Client: How does a small protein grip a site that combines an exposed strand, whose backbone needs hydrogen bonds, with a greasy, methionine-rich helix? My target is the archaeal nascent polypeptide-associated complex protein, and I have a 71-residue minibinder.

Target: MQRRINPREANRMMQRMGMQLKQIDDVTRVVIESATKKIIIDEPEVAIVTVQGQTVYQVGGGRTREEGPASASSDEDAKLVAAQAGVSAEEATNALRQSGGDLAQAIILLKQKKPS

Starting binder: SDKVPEESLEVKPIRRNGRPMVRMYGRFSFRDGDGEIRRVINIMEADTEAQGLRALEMAAFMLAVRKSEAQ

Co-folded model of the target and the binder:
């Protein structure tokens, strides 16, 4: 087995390099959203690492899943909105875009603009 | 197993209070003190990509040192 660095030595090395670590306890979920995907990590280990005034969030462990791009998966949402509001799929898509993907808000928006 | 750990870095220019910065999102793998491969996601914002890369390298070092102590 490789020899390990004891806690006192590790802490001293970190402080000499201007590094600090704070564990965040009891984190239930981390969500990372981007334009193309959404990453969800349940029950992760989360730490905040400070390096020379820079803050790094480290997320490890946990159960990770990814959800695909919202626009690609929104066909079903657009169909639902169109049916509920009595409009074309194109109009429903535009309403969803204006509503940030909120189905209920998109339907309300479209019904306020109907009866035409 | 048949899966290989991935490493990647995404860098996105952002603005904070009108000031240009970068957001960095890095995935990397390391071997802990038990010999297990662990995946870690690092998320940070920095004034420049160079500052961010330096911070990510040091954070990875700290994690490796800390996890070797868990043995």
């Amino acid at each position: 087995m490789q020899r390990r660095i004891n806690p006192r030595e590790a802490n001293r090395m970190m402080q000499r390099m201007g590094m600090q670590l704070k564990q965040i306890d009891d984190v239930t979920r981390v969500v990372i959203e981007s334009a193309t995907k959404k990453i969800i990590i349940d029950e992760p280990e989360v730490a905040i690492v400070t390096v020379q005034g820079q803050t790094v969030y480290q997320v490890g462990g946990g159960r990770t899943r990814e959800e695909g791009p919202a626009s690609a998966s929104s066909d079903e949402d657009a169909k639902l909105v169109a049916a509920q509001a009595g409009v074309s799929a194109e109009e429903a898509t535009n309403a969803l875009r204006q509503s940030g993907g909120d189905l209920a808000q998109a339907i309300i928006l479209l019904k306020q603009k109907k009866p035409s | 197993s048949d899966k290989v750990p991935e490493e990647s870095l995404e860098v996105k220019p952002i603005r904070r209070n009108g000031r240009p910065m970068v957001r960095m999102y890095g995935r990397f793998s390391f071997r802990d003190g038990d010999g297990e491969i662990r995946r870690v996601i690092n998320i940070m914002e920095a004034d420049t990509e160079a500052q961010g890369l330096r911070a990510l390298e040091m954070a990875a070092f700290m994690l490796a040192v800390r996890k070797s102590e868990a043995q």

Consultant: It has to satisfy both kinds of chemistry. The structures and binding outcomes here are all predictions, with no measurements behind them. The binder's third strand pairs its backbone with the target's, Ile41 with target Val59 and Ile43 with target Tyr57. Its helix lays Met58, Phe61 and Met62 against the target's methionines.

Client: What happens with Ala46 to Lys and Ala59 to Leu?

Consultant: The modelled interface deteriorates. In the starting binder, Ala46 on the third strand grazes target Gln54, while Ala59 on the helix sits against target Val49 and Val56. The variant cannot be placed reliably on the target. Crowding is plausible, but either change could be responsible.

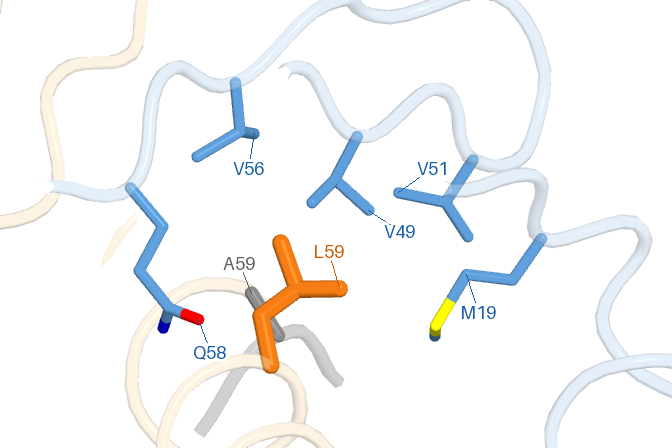
Ala59 to Leu, with the old side chain gray, the new one orange, and target residues including Val49, Val56 and Gln58 blue. Dashes in these pictures mark polar contacts in a single prediction; only those that persist from model to model count as bonds in the text.

Client: And Val65 to Trp, on the helix?

Consultant: Predicted binding is about the same. Tryptophan rests against target Ala10, which valine only brushes, but the fuller contact brings no clear benefit, so valine stays.

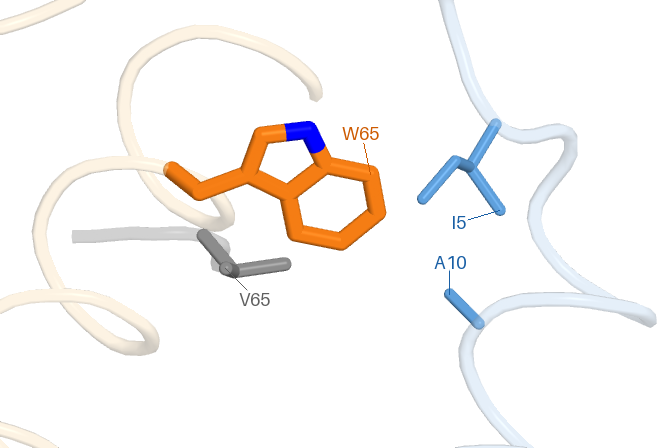
Val65 to Trp beside target Ile5 and Ala10.

Client: What about Phe28 to Thr, on the second strand?

Consultant: The calculation has no real preference. Neither side chain makes a lasting contact with the target, and phenylalanine is retained.

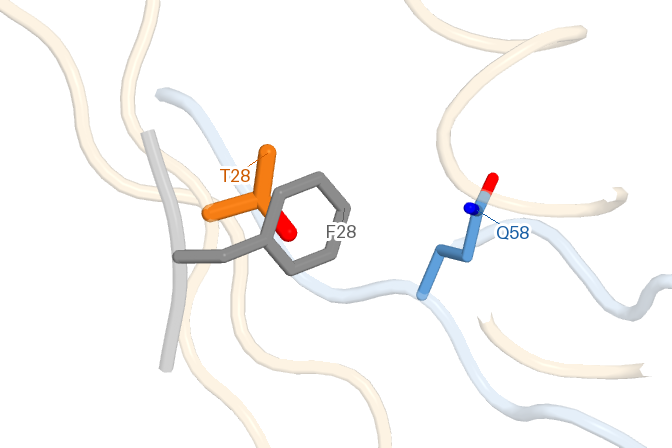
Phe28 to Thr, shown with target Gln58.

Client: How does Ala46 to Gln with Gln51 to Ser fare?

Consultant: It is predicted to impair binding. Ala46 and the helix residue Gln51 both lightly touch target Gln54. The new design has no dependable bound model, so its contacts cannot tell us why.

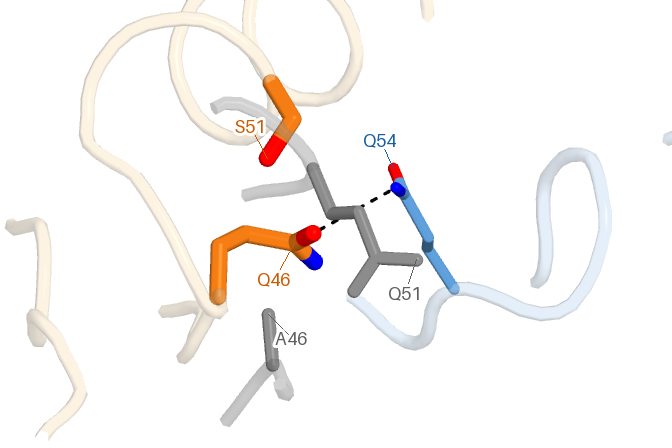
Ala46 to Gln and Gln51 to Ser near target Gln54.

Client: Suppose we change Met44 to Tyr and Ser68 to Trp?

Consultant: That pair is disfavored by the calculation. Met44 on the third strand lies against target Val56, while Ser68 on the helix has no regular partner. With the two large rings, the binder's placement becomes uncertain, and neither can be singled out.

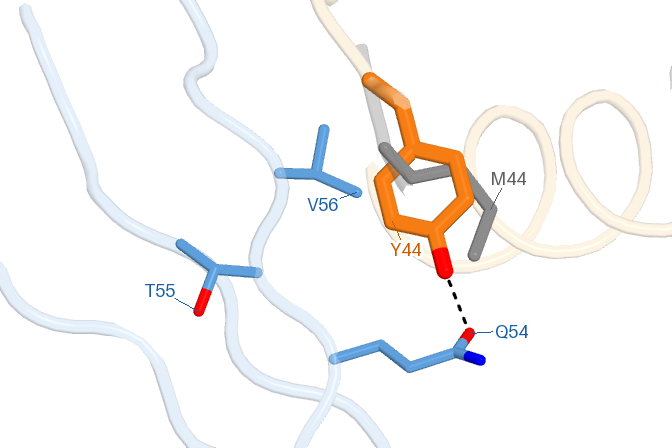
Met44 to Tyr with target Gln54, Thr55 and Val56.

Client: And Val40 to Leu with Ala46 to Thr?

Consultant: This design is predicted to bind more weakly, so the start remains the best design so far. Val40 on the third strand normally meets target Gln58, but the variant has no trustworthy placement. All three designs that enlarge Ala46 share that problem, suggesting limited room there, though each carries a second change.

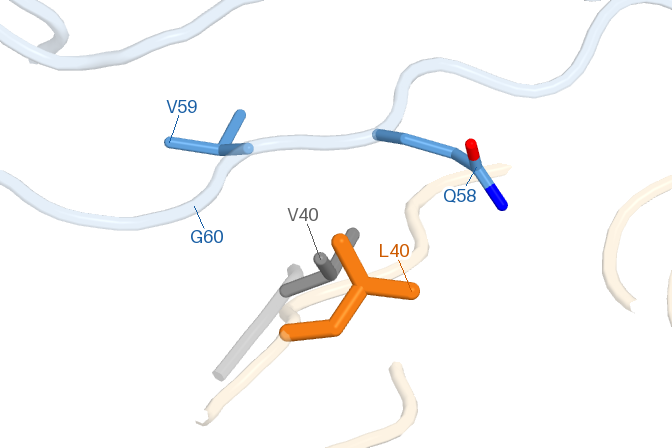
Val40 to Leu alongside target Gln58, Val59 and Gly60.

Client: What do Leu63 to Tyr and Glu69 to Ala do on the helix?

Consultant: The modelled interface improves greatly, making this the best design so far. Tyr63 keeps leucine's contact with target Gln58, reaches target Gly60 and hydrogen-bonds to target Glu45. Position 69 trades target Pro7 for Asn6. The strand pairing also extends, with binder Arg39 forming a backbone hydrogen bond to target Gly61, although binder Arg66 loses its bond to target Gln23. Tyrosine plausibly suits this spot because its ring can lie over glycine while its hydroxyl reaches a carboxylate, but the two changes share the credit.

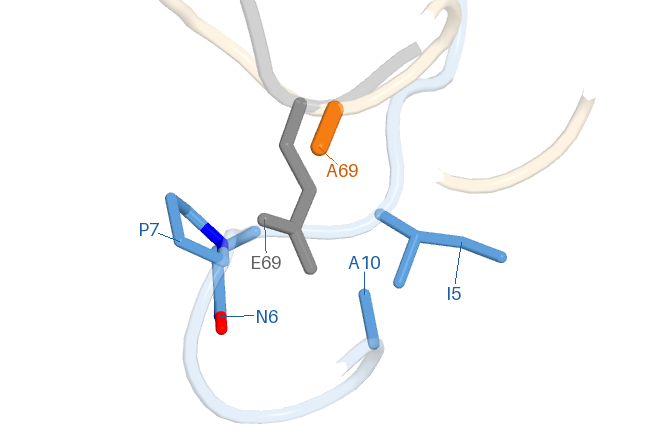
Glu69 to Ala near target Ile5, Asn6, Pro7 and Ala10.

Client: From there, what about Arg39 to Glu and Met44 to Thr?

Consultant: Predicted binding holds level, and neither is kept. Glu39 loses the backbone bond to target Gly61. Thr44 gives up target Gln54, keeps Val56 and hydrogen-bonds to the backbone of target Thr55. Gains and losses may offset each other, or all may be minor.

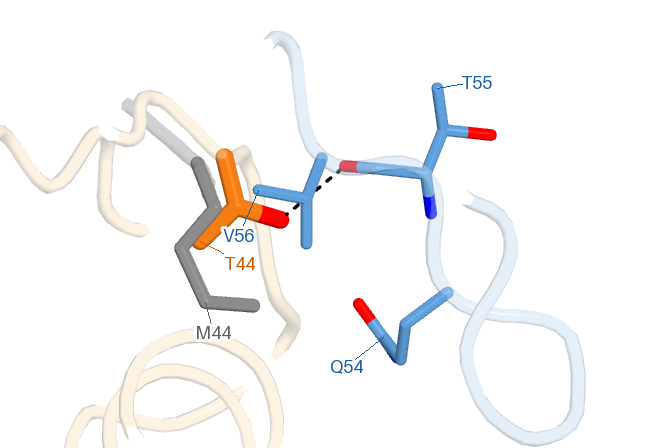
Met44 to Thr beside target Gln54, Thr55 and Val56.

Client: And Arg39 to Lys with Gln51 to Met?

Consultant: The modelled interface is comparable, so neither carries forward. Lys39 preserves the bond to target Gly61, which uses backbone atoms, and Met51 only skims target Gln54, as glutamine does.

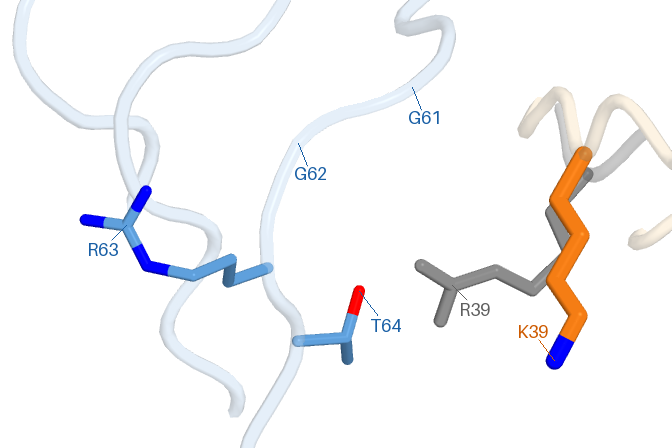
Arg39 to Lys with target Gly61, Gly62, Arg63 and Thr64.

Client: What follows from Gly33 to Ser and Tyr63 to Gln?

Consultant: They are predicted to destabilize the complex severely. Loop position 33 has no stable target contact either way. Gln63 loses tyrosine's hydrogen bond to target Glu45 and its contact with Gly60, merely grazing target Leu21 and Gln58. Binder Phe61 and Met62 also lose target Met13 and Met17, respectively. Removing the ring is the likelier cause, though it is not isolated.

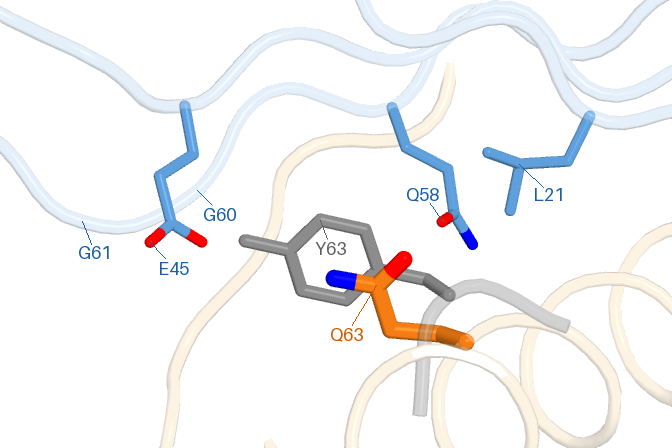
Tyr63 to Gln among target Leu21, Glu45, Gln58 and Gly60.

Client: How about Tyr25 to Leu, on the second strand?

Consultant: It is predicted to bind more tightly and becomes the best design so far. Both residues touch target Ile32, so the contacts alone do not explain the gain. A smaller, nonpolar side chain may fit more comfortably against that isoleucine.

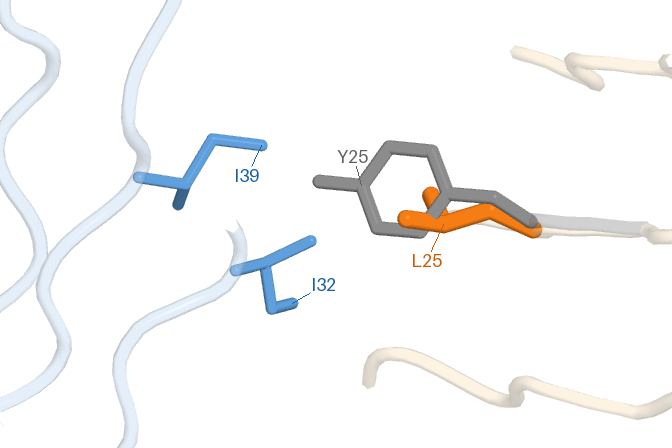
Tyr25 to Leu beside target Ile32 and Ile39.

Client: What does Met44 to Thr do by itself?

Consultant: It leaves predicted binding essentially unchanged. Threonine again exchanges contact with target Gln54 for a hydrogen bond to the Thr55 backbone, while still touching target Val56. Either side chain seems adequate, and methionine stays.

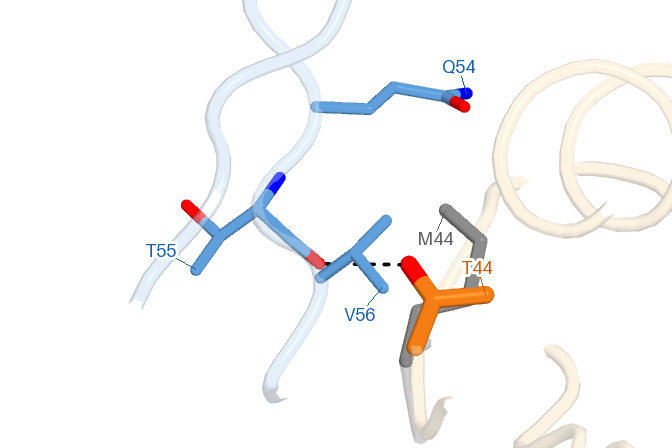
Met44 to Thr with target Gln54, Thr55 and Val56.

Client: And Ala59 to Gln?

Consultant: The calculation rates it about equal, so alanine remains. Glutamine keeps alanine's contacts and adds target Met19 and Val49, but binder Met58 loses target Met19 and Val51. Position 59 can therefore hold a larger residue, apparently at its neighbor's expense.

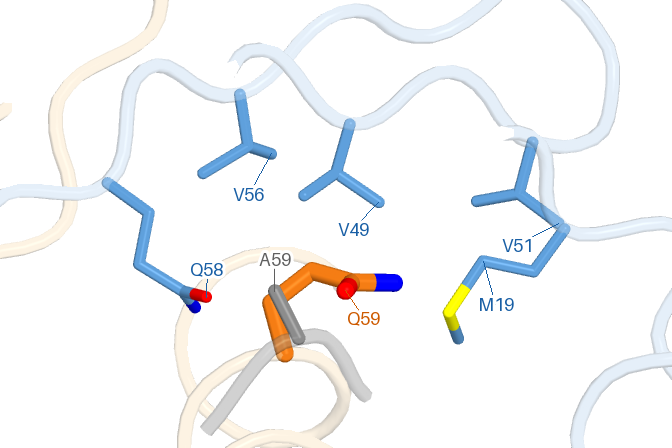
Ala59 to Gln among target Met19, Val49, Val56 and Gln58.

Client: What about Met58 to Arg with Phe61 to Leu?

Consultant: Predicted binding hardly moves, and the pair is not adopted. Arg58 loses target Met17 and Met19, keeps Val51 and hydrogen-bonds to target Gln52. Leu61 loses phenylalanine's hold on target Met13 and Met17. The new bond may compensate, or these nonpolar contacts may matter less than they appear to.

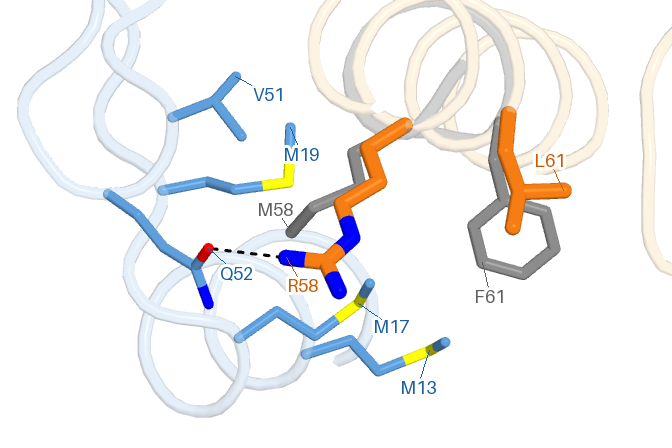
Met58 to Arg and Phe61 to Leu with target Met13, Met17, Met19, Val51 and Gln52.

Client: And Gln51 to Ile?

Consultant: The modelled interface is no better or worse. In this background both side chains lie against target Gln54, which suggests that the binder's amide is dispensable. Glutamine stays.

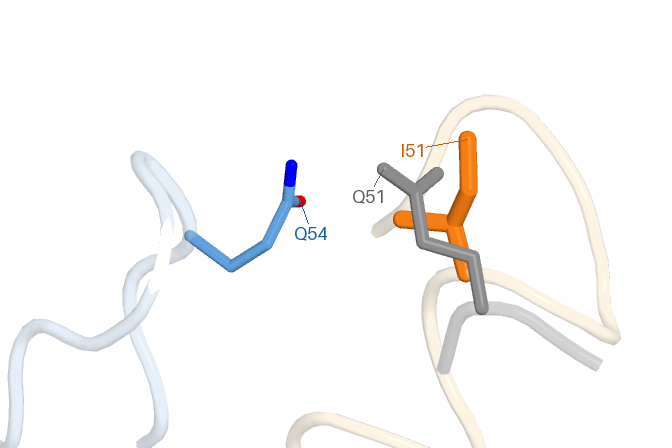
Gln51 to Ile next to target Gln54.

Client: How do Ile41 to Lys and Val65 to Ala fare?

Consultant: The modelled interface deteriorates sharply. Binder Lys41 keeps the backbone bond to target Val59, touches the target's own Ile41 and hydrogen-bonds to target Thr64. Ala65 retains target Ile5 but loses Ala10 and Met13, and binder Leu25 loses target Ile32. A charge among isoleucines could be costly, as could thinner packing against the target helix, and the two effects cannot be separated.

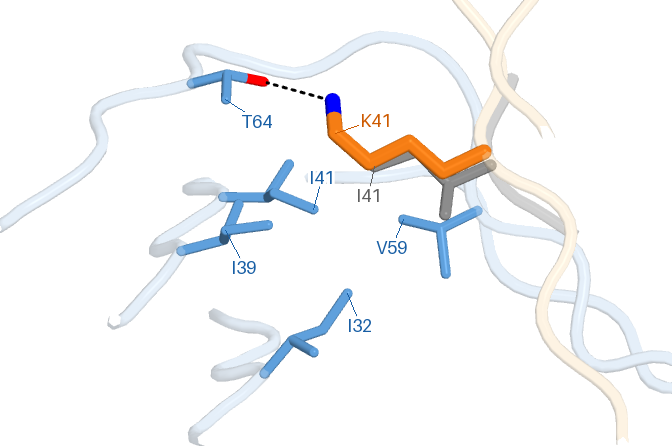
Binder Ile41 to Lys among target Ile32, Ile39, Ile41, Val59 and Thr64.

Client: What about Ile41 to Met with Lys67 to Arg?

Consultant: The pair is predicted to weaken binding. Met41 keeps the backbone bond and adds contacts with target Ile32 and Ile41. On the helix, Arg67 preserves the salt bridge to target Glu45, but Tyr63 loses target Gly60. Isoleucine's branched side chain favors strands, which may help explain both results at position 41, though neither replacement comes alone.

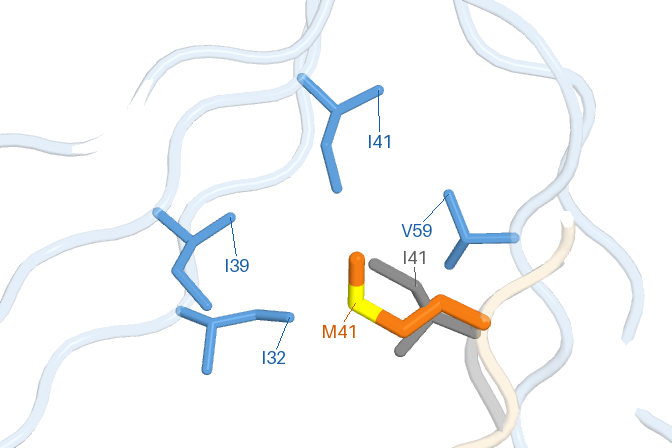
Binder Ile41 to Met with target Ile32, Ile39, Ile41 and Val59.

Client: And Leu25 to Met?

Consultant: The calculation finds little difference, so leucine stays. Methionine touches target Ile39 as well as Ile32. That fits the idea that this patch prefers a medium-sized nonpolar residue to tyrosine.

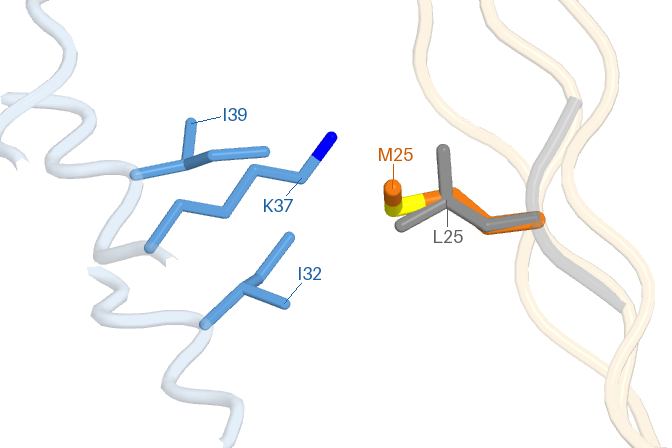
Leu25 to Met near target Ile32, Lys37 and Ile39.

Client: What happens with Gly33 to Leu and Ser68 to Ile?

Consultant: They are predicted to stabilize the complex, and both are kept. The contacts do not explain it. Position 33 has no persistent target partner before or after, and Ile68 lacks even serine's faint contact with target Arg4 and Ile5. An effect on the binder's own shape is possible.

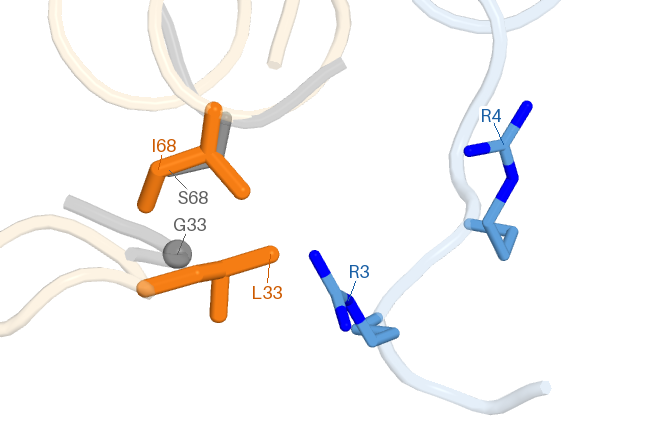
Gly33 to Leu and Ser68 to Ile, shown with target Arg3 and Arg4.

Client: Which design is best overall?

Consultant: The one combining Tyr25 to Leu, Gly33 to Leu, Leu63 to Tyr, Ser68 to Ile and Glu69 to Ala. It is predicted to bind far more tightly than the start, and its interface is modelled with confidence.

Its sequence: SDKVPEESLEVKPIRRNGRPMVRMLGRFSFRDLDGEIRRVINIMEADTEAQGLRALEMAAFMYAVRKIAAQ

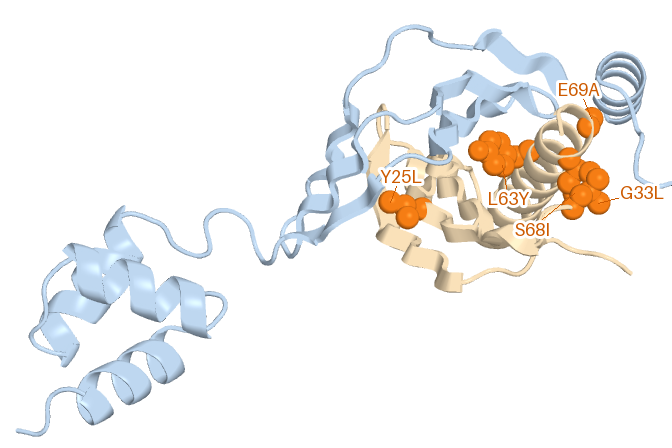
The whole final complex, with the target pale blue, the binder pale orange and side chains that differ from the start as orange spheres.

Client: So what does this target want from a binder?

Consultant: The predictions favor a strand whose backbone at positions 39, 41 and 43 pairs with target Gly61, Val59 and Tyr57, with isoleucine at 41. Beside it, they favor leucine or methionine at binder position 25, facing target Ile32. On the binder's helix, the favored design has Tyr63 covering target Gln58 and Gly60 and joining Lys67 at target Glu45, while the nonpolar Met62 and Val65 meet the target helix. Leu33 and Ile68 are favored as a pair, for unclear reasons.

Binder positions 44, 51, 58, 59 and 61 tolerate some variation, and added contacts alone do not ensure better predicted binding. The calculation disfavors designs that enlarge Ala46 or replace Ile41, and it strongly disfavors those carrying Gln63, or Lys41 with Ala65. Each of those warnings rests on paired changes.